# A nanobody against a Nostoc cupin domain-containing protein: substitutions along the interface

The target is a cupin domain-containing protein from an unclassified Nostoc.

Target sequence: MKKHYCYAIQVNQTPSEEELKDLDIFNYPIWTKEVSDIAQVYDADKLCYFLEGEVLVNPIWGEPVHIKKGDLVTFHAGVSSTWQVKSDVKIHYCYPD

Starting nanobody sequence: QVQLQESGGGLVQPGGSLRLSCAASGRTFSFFAMGWFRQAPGKGREFVASISHSGGSTDYTDSVKGRFTISRDNAKNTMYLQMNNLKPEDTATYYCARPTLGASTKIEANYKHWGQGTQVTVSS

In silico complex, binder last:
């Protein structure tokens, strides 16, 4: 039985340099997106570190989430959302499992 | 750098139970899958069990299925191995280990961080 995903987006606004180094986040692929509105769906948990930009994420279930430069964000499997990309984003990402 | 420390090993009789714990330092535990490996004297180190970063997916080597249960508590930075119905062939040093993000958890070479090990001895 799958859990309800009302807590499906976890944001750490203050990741330490030690955490980022231990995760090796800066060696992961980069994704970029210009100012736009886009849909996002995740089949697996995805870890994202925002190098640049600002996004308002509107999940189908739950409250909107504001994400900005320096945030370390986990999107849990099953999240369906729209992104309002407010300024151009640059993101390191990986699938931790 | 993450440090891993096993505990809970000991001497038990066949059919007995032990619960191993693995404590991880730092604040990144919840992002990583984790694994248990074991090494009997004179043998190579072998995969025992693994658990996804959230705990939602687990895997076991065939010889322990139905007897061992891997679990984790991310709030306590701790992984566990509940070992039931222990047999003499389970005698080994047990290691907890952390793989690189996204890597296959069954492959020893993907694990870059290892505990020092805890001894489990199953003897009558």
């Amino acid at each position: 039985m799958k859990k309800h995903y009302c807590y499906a987006i976890q944001v750490n606004q203050t990741p330490s340099e030690e955490e980022l180094k231990d995760l090796d986040i800066f060696n992961y692929p980069i994704w970029t997106k210009e100012v736009s509105d886009i849909a996002q769906v995740y089949d697996a948990d995805k870890l994202c570190y925002f190098l640049e930009g600002e996004v308002l994420v509107n999940p189908i279930w739950g409250e909107p989430v504001h994400i900005k430069k320096g945030d370390l964000v986990t999107f849990h499997a099953g999240v369906s959302s729209t992104w309002q990309v407010k300024s151009d984003v640059k993101i390191h990402y990986c699938y931790p499992d | 750098q993450v440090q891993l420390q096993e505990s809970g090993g000991g001497l038990v009789q066949p059919g007995g139970s032990l619960r191993l714990s693995c404590a991880a330092s730092g604040r990144t535990f919840s992002f990583f899958a984790m694994g248990w490996f074991r090494q009997a004297p004179g043998k190579g180190r072998e995969f025992v069990a693994s658990i996804s970063h959230s705990g939602g997916s687990t895997d076991y080597t065939d010889s322990v299925k139905g007897r061992f249960t891997i679990s984790r508590d991310n709030a306590k930075n701790t992984m566990y191995l509940q070992m039931n119905n222990l047999k003499p062939e389970d005698t080994a040093t047990y290691y907890c280990a952390r793989p690189t993000l996204g890597a296959s958890t069954k492959i020893e070479a993907n694990y870059k961080h290892w505990g020092q090990g805890t001894q489990v001895t199953v003897s009558s």

Every effect on binding described here, like every structure, is a reasonable guess from a structure prediction model and not a measured result.

## CDR1 and position 101

The first mutant carried Thr28Leu/Ser30Tyr/Phe31Leu in CDR1 and Leu101Phe in CDR3, with residues numbered sequentially along each chain. Binding-wise, this variant was predicted to be improved over the starting nanobody, and it became the working design. The binder's Thr28 had lain against the target's Glu19, Asp22 and Leu23, with a hydrogen bond to Asp22; Leu28 gave up that bond and reached Leu72 as well as Glu19 and Leu23. Ser30 had made no lasting contact, whereas Tyr30 lay against Gln10, Thr74 and His76 and hydrogen-bonded to Asn12 and Thr74. Leu31 kept Leu23 and Leu47 but lost Phe31's contact with Leu72. Phe101 held Leu101's partners, Leu23, Tyr28 and Pro96, and added Cys94. Backbone hydrogen bonds from His53 to Asp97 and between Gly102 and Pro96 disappeared. The new aromatic side chains probably bury more surface, but the substitutions came together and cannot be credited separately.

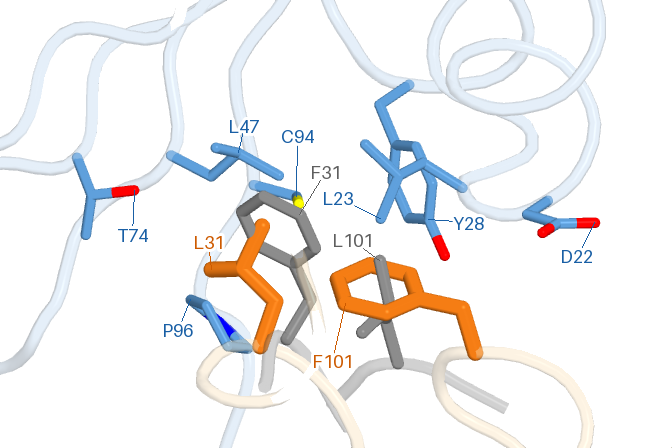
Leu101Phe and Phe31Leu near target residues Leu23, Tyr28, Leu47 and Pro96, with the old side chains in gray, the new ones in orange and the target's residues in blue. Here and below, any dashes link polar atoms that lie close in one sampled model; some don't hold up in repeat predictions, and the text doesn't count them.

The next mutant combined Arg27Lys and Leu28Ile. Carrying Arg27Lys/Leu28Ile, the complex with the target was predicted to be less stable than the working design, which was retained. Arg27 had formed a salt bridge with Glu19 and a side-chain hydrogen bond to the backbone of Gln13. Lys27 still touched Asn12, but it bonded to Thr14 instead of Gln13 and met Glu19 only through a hydrogen bond from its own backbone. Ile28 lost Leu72, and the neighboring Tyr30 lost its hydrogen bond to Asn12. The missing salt bridge may explain part of the decline, although the pair was not separated.

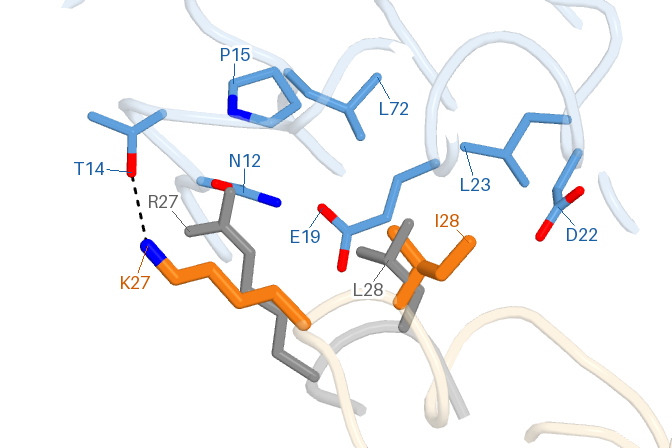
Arg27Lys and Leu28Ile near target residues Asn12, Thr14, Glu19, Leu23 and Leu72.

Arg27Asn and Tyr30Lys were then introduced together. Once Arg27Asn/Tyr30Lys was in place, the binder became a much weaker one by prediction, and the working design stood. The model gave no dependable placement for this mutant, so its new contacts cannot be read. What was at stake was Arg27's salt bridge with Glu19 and Tyr30's contacts with Gln10, Asn12, Thr74 and His76. Asn27 is uncharged and could not restore the salt bridge, which is one possible reason for the loss.

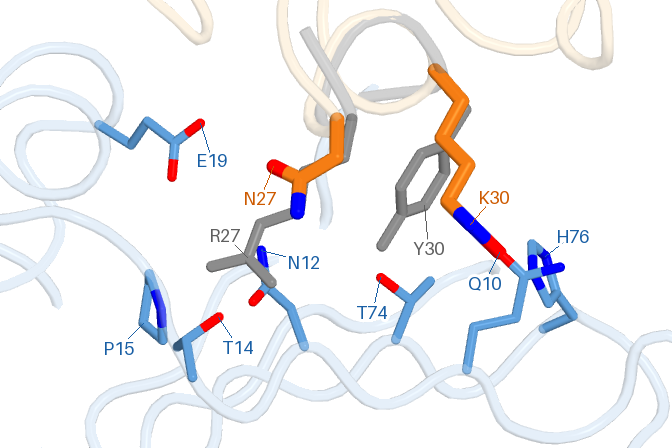
Tyr30Lys and Arg27Asn near target residues Gln10, Asn12, Glu19, Thr74 and His76.

Another mutant paired Leu28Trp in CDR1 with Phe101Tyr in CDR3. Binding-wise, the Leu28Trp/Phe101Tyr variant was predicted to be severely impaired, and it was set aside. Leu28 had rested on Glu19, Leu23 and Leu72, and Phe101 on Leu23, Tyr28, Cys94 and Pro96. No trustworthy pose replaced these contacts. Trp28 may simply be too bulky for the space Leu28 occupied, but Tyr101 changed at the same time and its share is unknown.

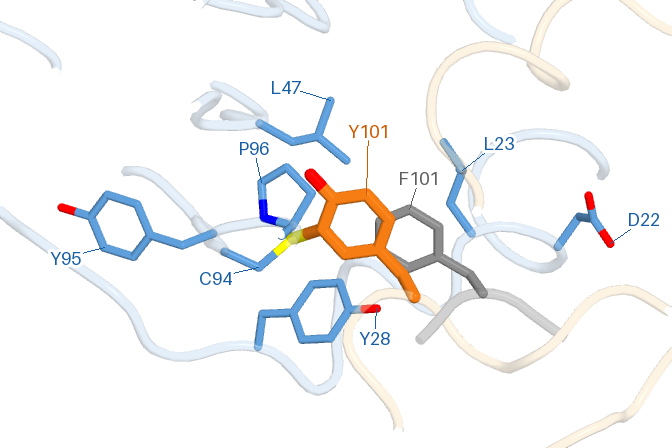
Phe101Tyr near target residues Leu23, Tyr28, Cys94 and Pro96.

## CDR2 opposite Asp45 and Asp97

His53Arg was tested alone. Carrying His53Arg, the complex with the target was predicted to be more stable than the working design, and the substitution was carried forward. His53 had hydrogen-bonded to the target's Asp45 and Asp97 while lying against Pro96 and Asp97. Arg53 formed salt bridges with both aspartates, kept its contact with Pro96 and also lay against Asp45. The likely reason is charge: arginine is reliably positive, and histidine is often neutral. Because nothing else was altered, this gain belongs to position 53.

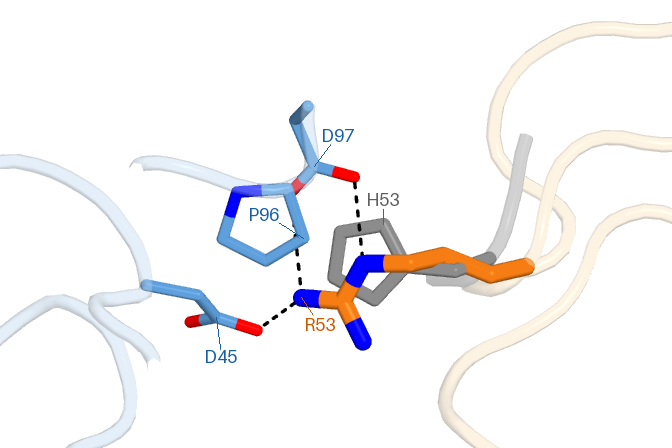
His53Arg near target residues Asp45, Pro96 and Asp97.

Leu28Phe/Tyr30Asp/Phe32Met in CDR1 was next joined to Arg53Gln in CDR2. Once these substitutions were introduced, the binder became a far weaker one in the model's estimate, leaving the working design unchanged. Leu28 had touched Glu19 and Leu23, Phe32 had touched Asp22 and Leu23, and Tyr30 had engaged Gln10, Asn12 and Thr74. With no reliable pose, their replacements cannot be judged one by one. Gln53, being uncharged, could not rebuild the salt bridges to Asp45 and Asp97, which may have contributed.

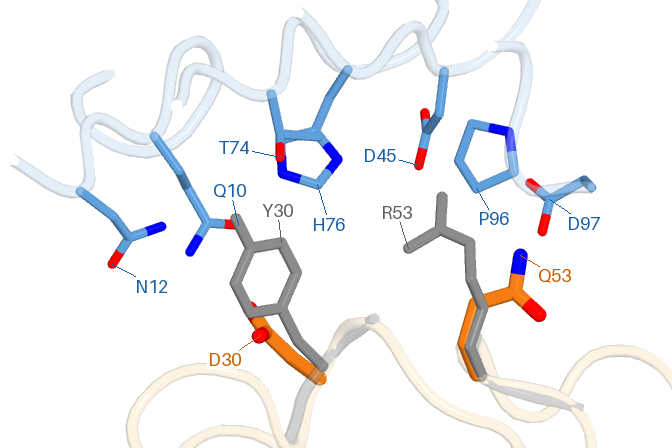
Arg53Gln and Tyr30Asp near target residues Gln10, Asn12, Asp45, Thr74 and Asp97, with the variant laid onto the earlier design's pose.

The following mutant held Leu28Thr, Ser54Thr, Thr100Arg and Ser104Arg. Binding-wise, the Leu28Thr/Ser54Thr/Thr100Arg/Ser104Arg variant was predicted to be badly impaired and was not kept. Of the original side chains, only Leu28 had a steady hold on the target, at Glu19 and Leu23; positions 54, 100 and 104 had none. Thr28 is smaller and more polar than leucine, so weaker packing is a plausible factor. The added arginines could equally have been at fault, and the uncertain pose does not settle the matter.

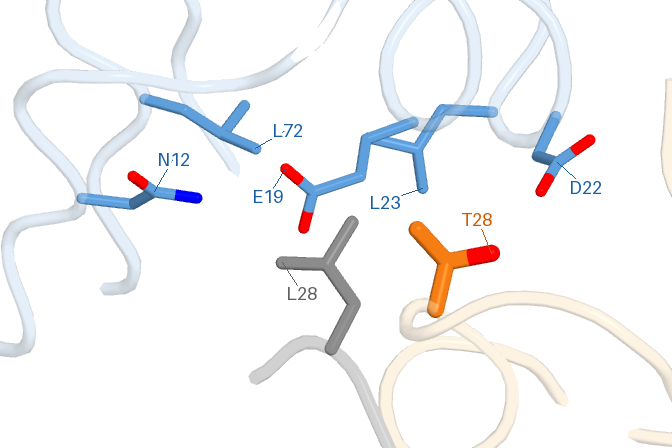
Leu28Thr near target residues Glu19, Asp22, Leu23 and Leu72.

Arg27Pro/Leu31Trp in CDR1 was combined with Arg53Leu/Ser54Thr in CDR2. Carrying these substitutions, the complex with the target was predicted to be far less stable than the working design, which remained in place. Arg27 had paired with Glu19 and Arg53 with Asp45 and Asp97, while Leu31 had rested on Leu23 and Leu47. Neither proline nor leucine carries a charge, so those salt bridges could not form. That is a reasonable partial explanation, though the model offered no firm binding pose and Trp31 may also have mattered.

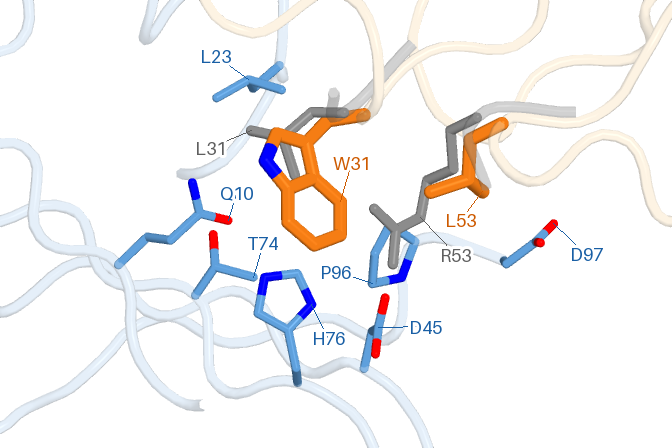
Leu31Trp and Arg53Leu near target residues Leu23, Asp45, Pro96 and Asp97.

Arg27Leu and Arg53Ser were introduced together. Once Arg27Leu/Arg53Ser was present, the binder became a much weaker one by prediction, and neither substitution was adopted. Here the contacts could be followed. Leu27 merely grazed Asn12, losing the salt bridge with Glu19 and the hydrogen bonds to the backbones of Gln13 and Thr14. Ser53 held Asp97 through hydrogen bonds, including one from its own backbone, but no longer reached Asp45 or Pro96. Loss of positive charge opposite the target's acids fits the result, without dividing the blame.

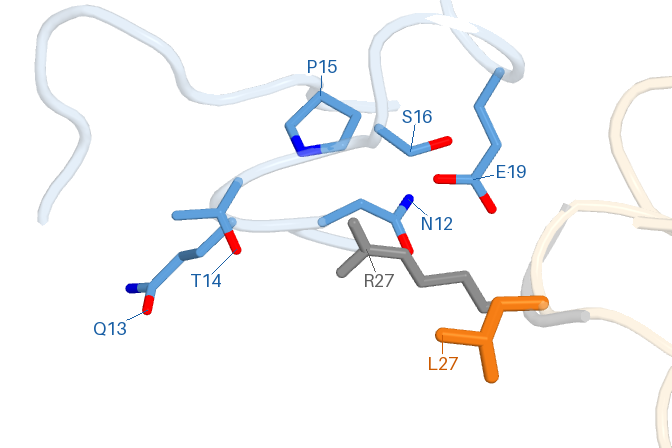
Arg27Leu near target residues Asn12, Gln13, Thr14 and Glu19.

## Position 101 in CDR3

Phe101Ser was a single substitution. Binding-wise, the Phe101Ser variant was predicted to be impaired, and Phe101 stayed. Phe101 had covered Leu23, Tyr28, Cys94 and Pro96; Ser101 retained only Leu23 from that group. Its backbone gained a hydrogen bond with the backbone of Asp22, and the binder's His113 also bonded to Asp22. Elsewhere, Gln1 lost its backbone hydrogen bond to Glu18 and Leu28 lost Leu23. Serine is small and polar, so the new hydrogen bonds probably did not make up for the lost aromatic surface.

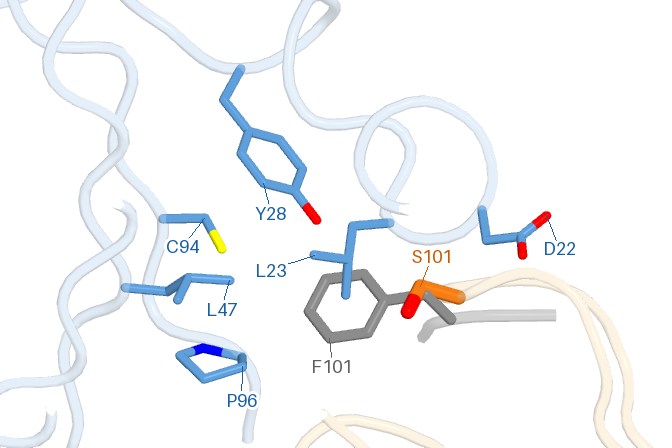
Phe101Ser near target residues Leu23, Tyr28, Cys94 and Pro96.

Tyr30Ser, Arg53His, Ser57Thr and Phe101Leu then formed one mutant. Carrying Tyr30Ser/Arg53His/Ser57Thr/Phe101Leu, the complex with the target was predicted to be far less stable than the working design, so none was carried forward. Ser30 lost all of Tyr30's steady contacts. His53 exchanged the salt bridges for hydrogen bonds to Asp45 and Asp97, and Thr57 touched nothing, as Ser57 had before it. Leu101 kept Tyr28, Cys94 and Pro96 but lost Leu23. Around them, Arg27 left Asn12, Leu31 left Leu23 and Phe32 left Asp22, while Leu28 gained Asp22 and the backbones of Gly102 and Pro96 bonded. Smaller side chains at 30 and 101 probably covered less of the target, but the effects cannot be separated.

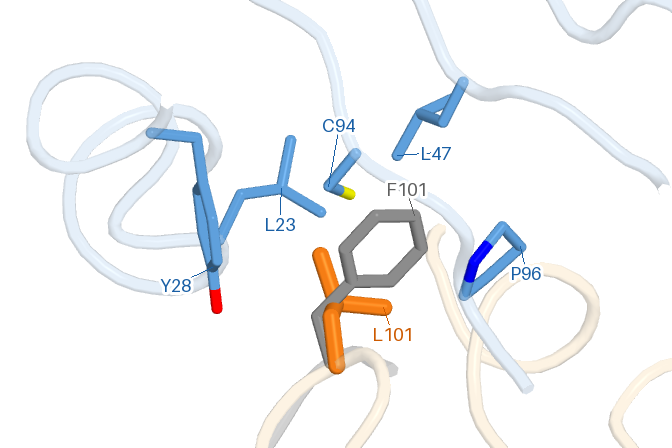
Phe101Leu near target residues Leu23, Tyr28, Cys94 and Pro96, with the old binder laid onto the new pose.

## CDR1 beside Glu19 and Leu23

The next mutant joined Arg27Asn to Leu28Lys. Once Arg27Asn/Leu28Lys was introduced, the binder became a far weaker one by prediction, and the working design was unchanged. Arg27 had bridged to Glu19 and bonded to the backbones of Gln13 and Thr14; Leu28 had rested on Glu19 and Leu23. Their replacements had no dependable placement. Lys28 may suit the greasy side chain of Leu23 poorly, despite the acids nearby, but Asn27 is an equally possible cause.

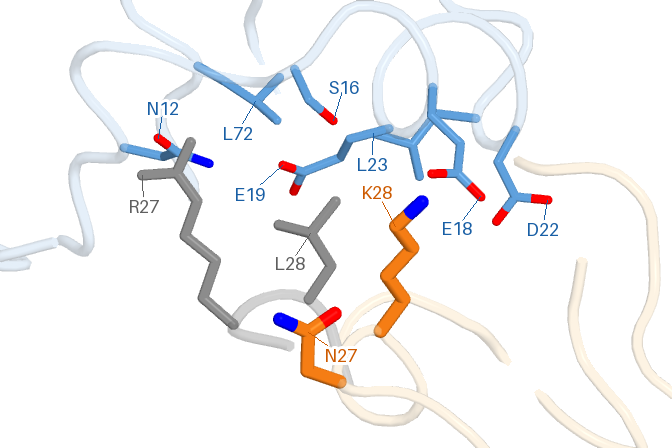
Leu28Lys and Arg27Asn near target residues Asn12, Glu19, Asp22 and Leu23.

Leu28Thr/Tyr30Ser/Ala33Ser in CDR1 was combined with Ala109Glu in CDR3. Binding-wise, this variant was predicted to be severely impaired and was dropped. Thr28 kept Glu19 but lost Leu23. Ser30 hydrogen-bonded to Gln10, giving up Tyr30's contacts with Asn12 and Thr74. Arg27, though unaltered, exchanged its salt bridge with Glu19 for a hydrogen bond from its backbone. Positions 33 and 109 had no steady contact before or after. The smaller side chains at 28 and 30 probably gave a thinner interface, although the substitutions were not tested apart.

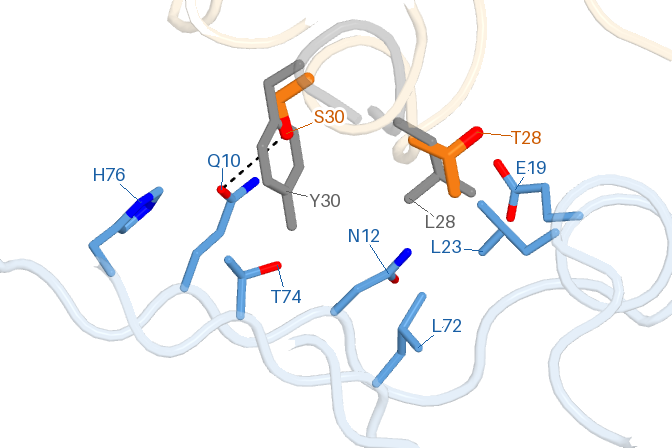
Leu28Thr and Tyr30Ser near target residues Gln10, Asn12, Glu19, Leu23 and Thr74.

Arg27Lys, Tyr30Asp, Arg53Gly and Ser54Leu made up another mutant. Carrying Arg27Lys/Tyr30Asp/Arg53Gly/Ser54Leu, the complex with the target was predicted to be far less stable than the working design, which was kept. Lys27 lay against Glu19 without a salt bridge, and Asp30 retained only a hydrogen bond to Gln10. Gly53 made no steady contact, leaving Asp45 and Asp97 without their arginine. Leu54, where serine had touched nothing, just brushed Tyr5, Asp45 and His76. The loss of charge pairing is a likely contributor, but no single substitution can be blamed.

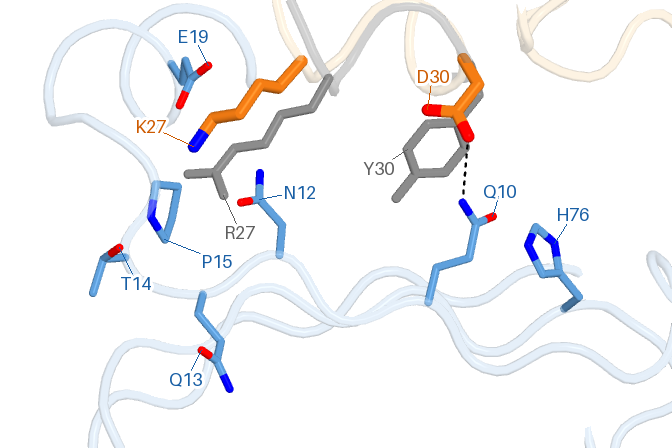
Arg27Lys and Tyr30Asp near target residues Gln10, Asn12, Gln13, Thr14 and Glu19.

## CDR2 and CDR3 near the target's C-terminus

Ser54Arg and Gly102Arg were introduced as a pair. Once Ser54Arg/Gly102Arg was in place, the binder became a tighter one by prediction, and both substitutions entered the working design. Neither original residue had made a steady contact. Arg54 made only glancing contact with Asp45 and Asp97, while Arg102 lay against Pro96 and its side chain hydrogen-bonded to the backbone of Tyr95. Neighboring Phe101 also gained Leu47. Arg102's contacts are the more substantial, yet Arg54's positive charge near the aspartates may help too; the pair was not separated.

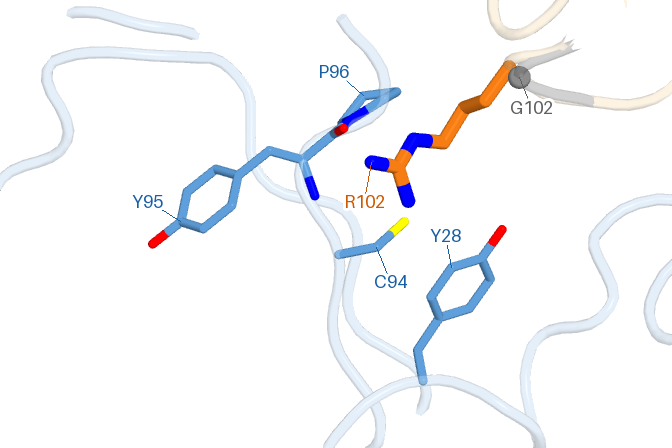
Gly102Arg near target residues Tyr28, Cys94, Tyr95 and Pro96.

Arg27Lys/Leu28Lys in CDR1 was then tested with Arg98Val/Arg102Phe in CDR3. Binding-wise, the Arg27Lys/Leu28Lys/Arg98Val/Arg102Phe variant was predicted to be greatly impaired, and the working design remained. Arg98 had held a salt bridge with Asp22, and Arg102 had engaged Tyr95 and Pro96. Leu28, again touching Leu72 as well as Glu19 and Leu23, was also replaced. Val98 cannot pair with Asp22, which may account for some of the loss. Without a reliable pose, the individual effects stay hidden.

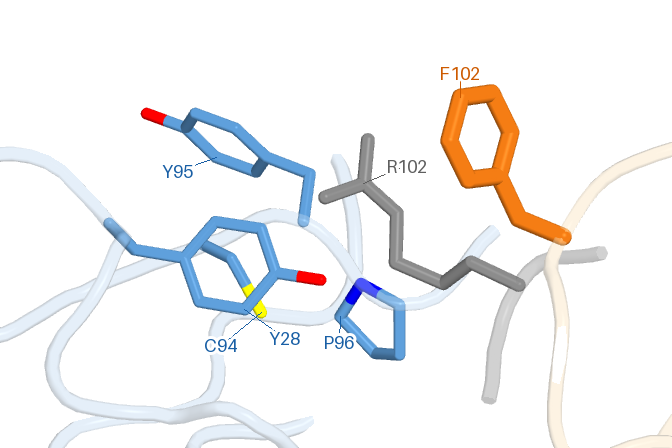
Arg102Phe near target residues Tyr28, Cys94, Tyr95 and Pro96, with the variant laid onto the earlier design's pose.

Leu28Thr, Tyr30Ser, Arg54Lys and Phe101Leu were combined in a further mutant. Carrying Leu28Thr/Tyr30Ser/Arg54Lys/Phe101Leu, the complex with the target was predicted to be far less stable than the working design, and the substitutions were rejected. Lys54 did form a salt bridge with Asp45, where Arg54 had only brushed past. Thr28, however, kept Glu19 alone, Ser30 scarcely met Gln10, and Leu101 retained Leu23 and Tyr28 while losing Leu47, Cys94 and Pro96. Arg27 exchanged its bond to the Thr14 backbone for one to Asn12, and His113 bonded to Asp22. The new salt bridge probably could not offset the reduced packing elsewhere.

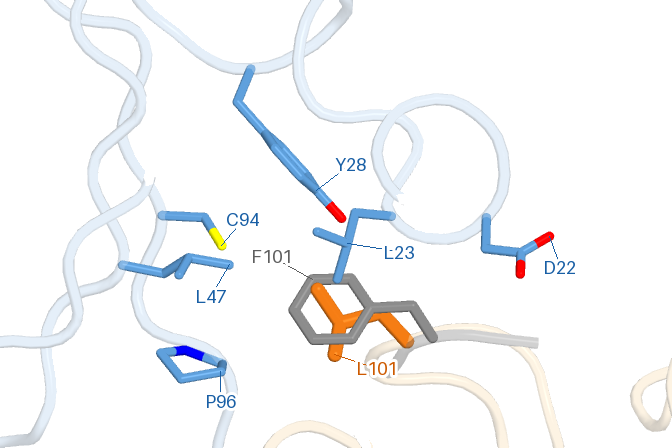
Phe101Leu near target residues Leu23, Tyr28, Leu47, Cys94 and Pro96.

## The final complex

The best design overall was the one completed by Ser54Arg/Gly102Arg. It also carried Thr28Leu, Ser30Tyr, Phe31Leu, His53Arg and Leu101Phe, and was predicted to bind far better than the starting nanobody.

Final nanobody sequence: QVQLQESGGGLVQPGGSLRLSCAASGRLFYLFAMGWFRQAPGKGREFVASISRRGGSTDYTDSVKGRFTISRDNAKNTMYLQMNNLKPEDTATYYCARPTFRASTKIEANYKHWGQGTQVTVSS

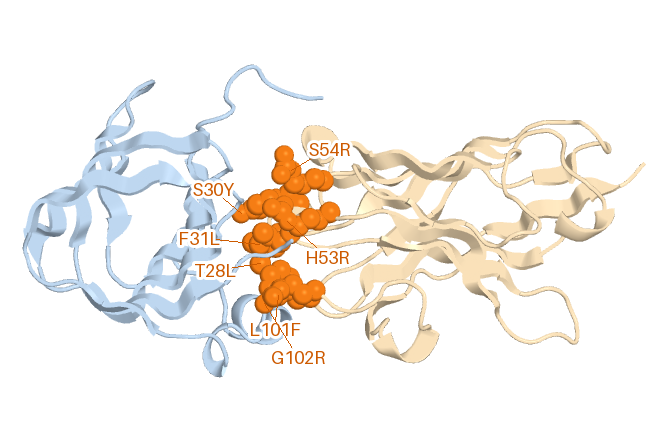
The whole final complex, with the target in pale blue, the binder in pale orange and the side chains that differ from the start as orange spheres.

## What this target wants from a binder

The predictions favor a binder that sets positive charge against the target's acids and lays greasy or aromatic side chains over the surface between them. The clearest evidence is at positions 53 and 101, where single substitutions were tested. Arginine at 53 was favored over histidine, in keeping with salt bridges to Asp45 and Asp97. At 101, phenylalanine was favored over serine, in keeping with broad contact across Leu23, Tyr28, Cys94 and Pro96. Leucine and tyrosine at 101 appeared only in losing combinations, so their own effects are less certain.

In CDR1, the predictions favor keeping Arg27 opposite Glu19; lysine, asparagine, proline and leucine there all came with losses, always beside other substitutions. Leu28 suits the patch around Leu23 and Leu72, and isoleucine, threonine, lysine, phenylalanine and tryptophan in its place all belonged to weaker mutants. Tyr30 offers both an aromatic ring and hydrogen bonding near Gln10, Asn12 and Thr74, which serine, aspartate and lysine did not reproduce in any successful combination. Leu31 and Phe32 complete the packing around Leu23, though they were examined only in company.

In CDR3, Arg98 pairs with Asp22, and Arg102 reaches Tyr95 and Pro96; the case for each rests on combined substitutions. Arg54 is the least certain choice, since its contacts were slight and it arrived with Arg102. Overall, the predictions advise against removing arginines that face acids, shrinking the side chains at 28, 30 and 101, or counting on one new polar contact to repay lost packing.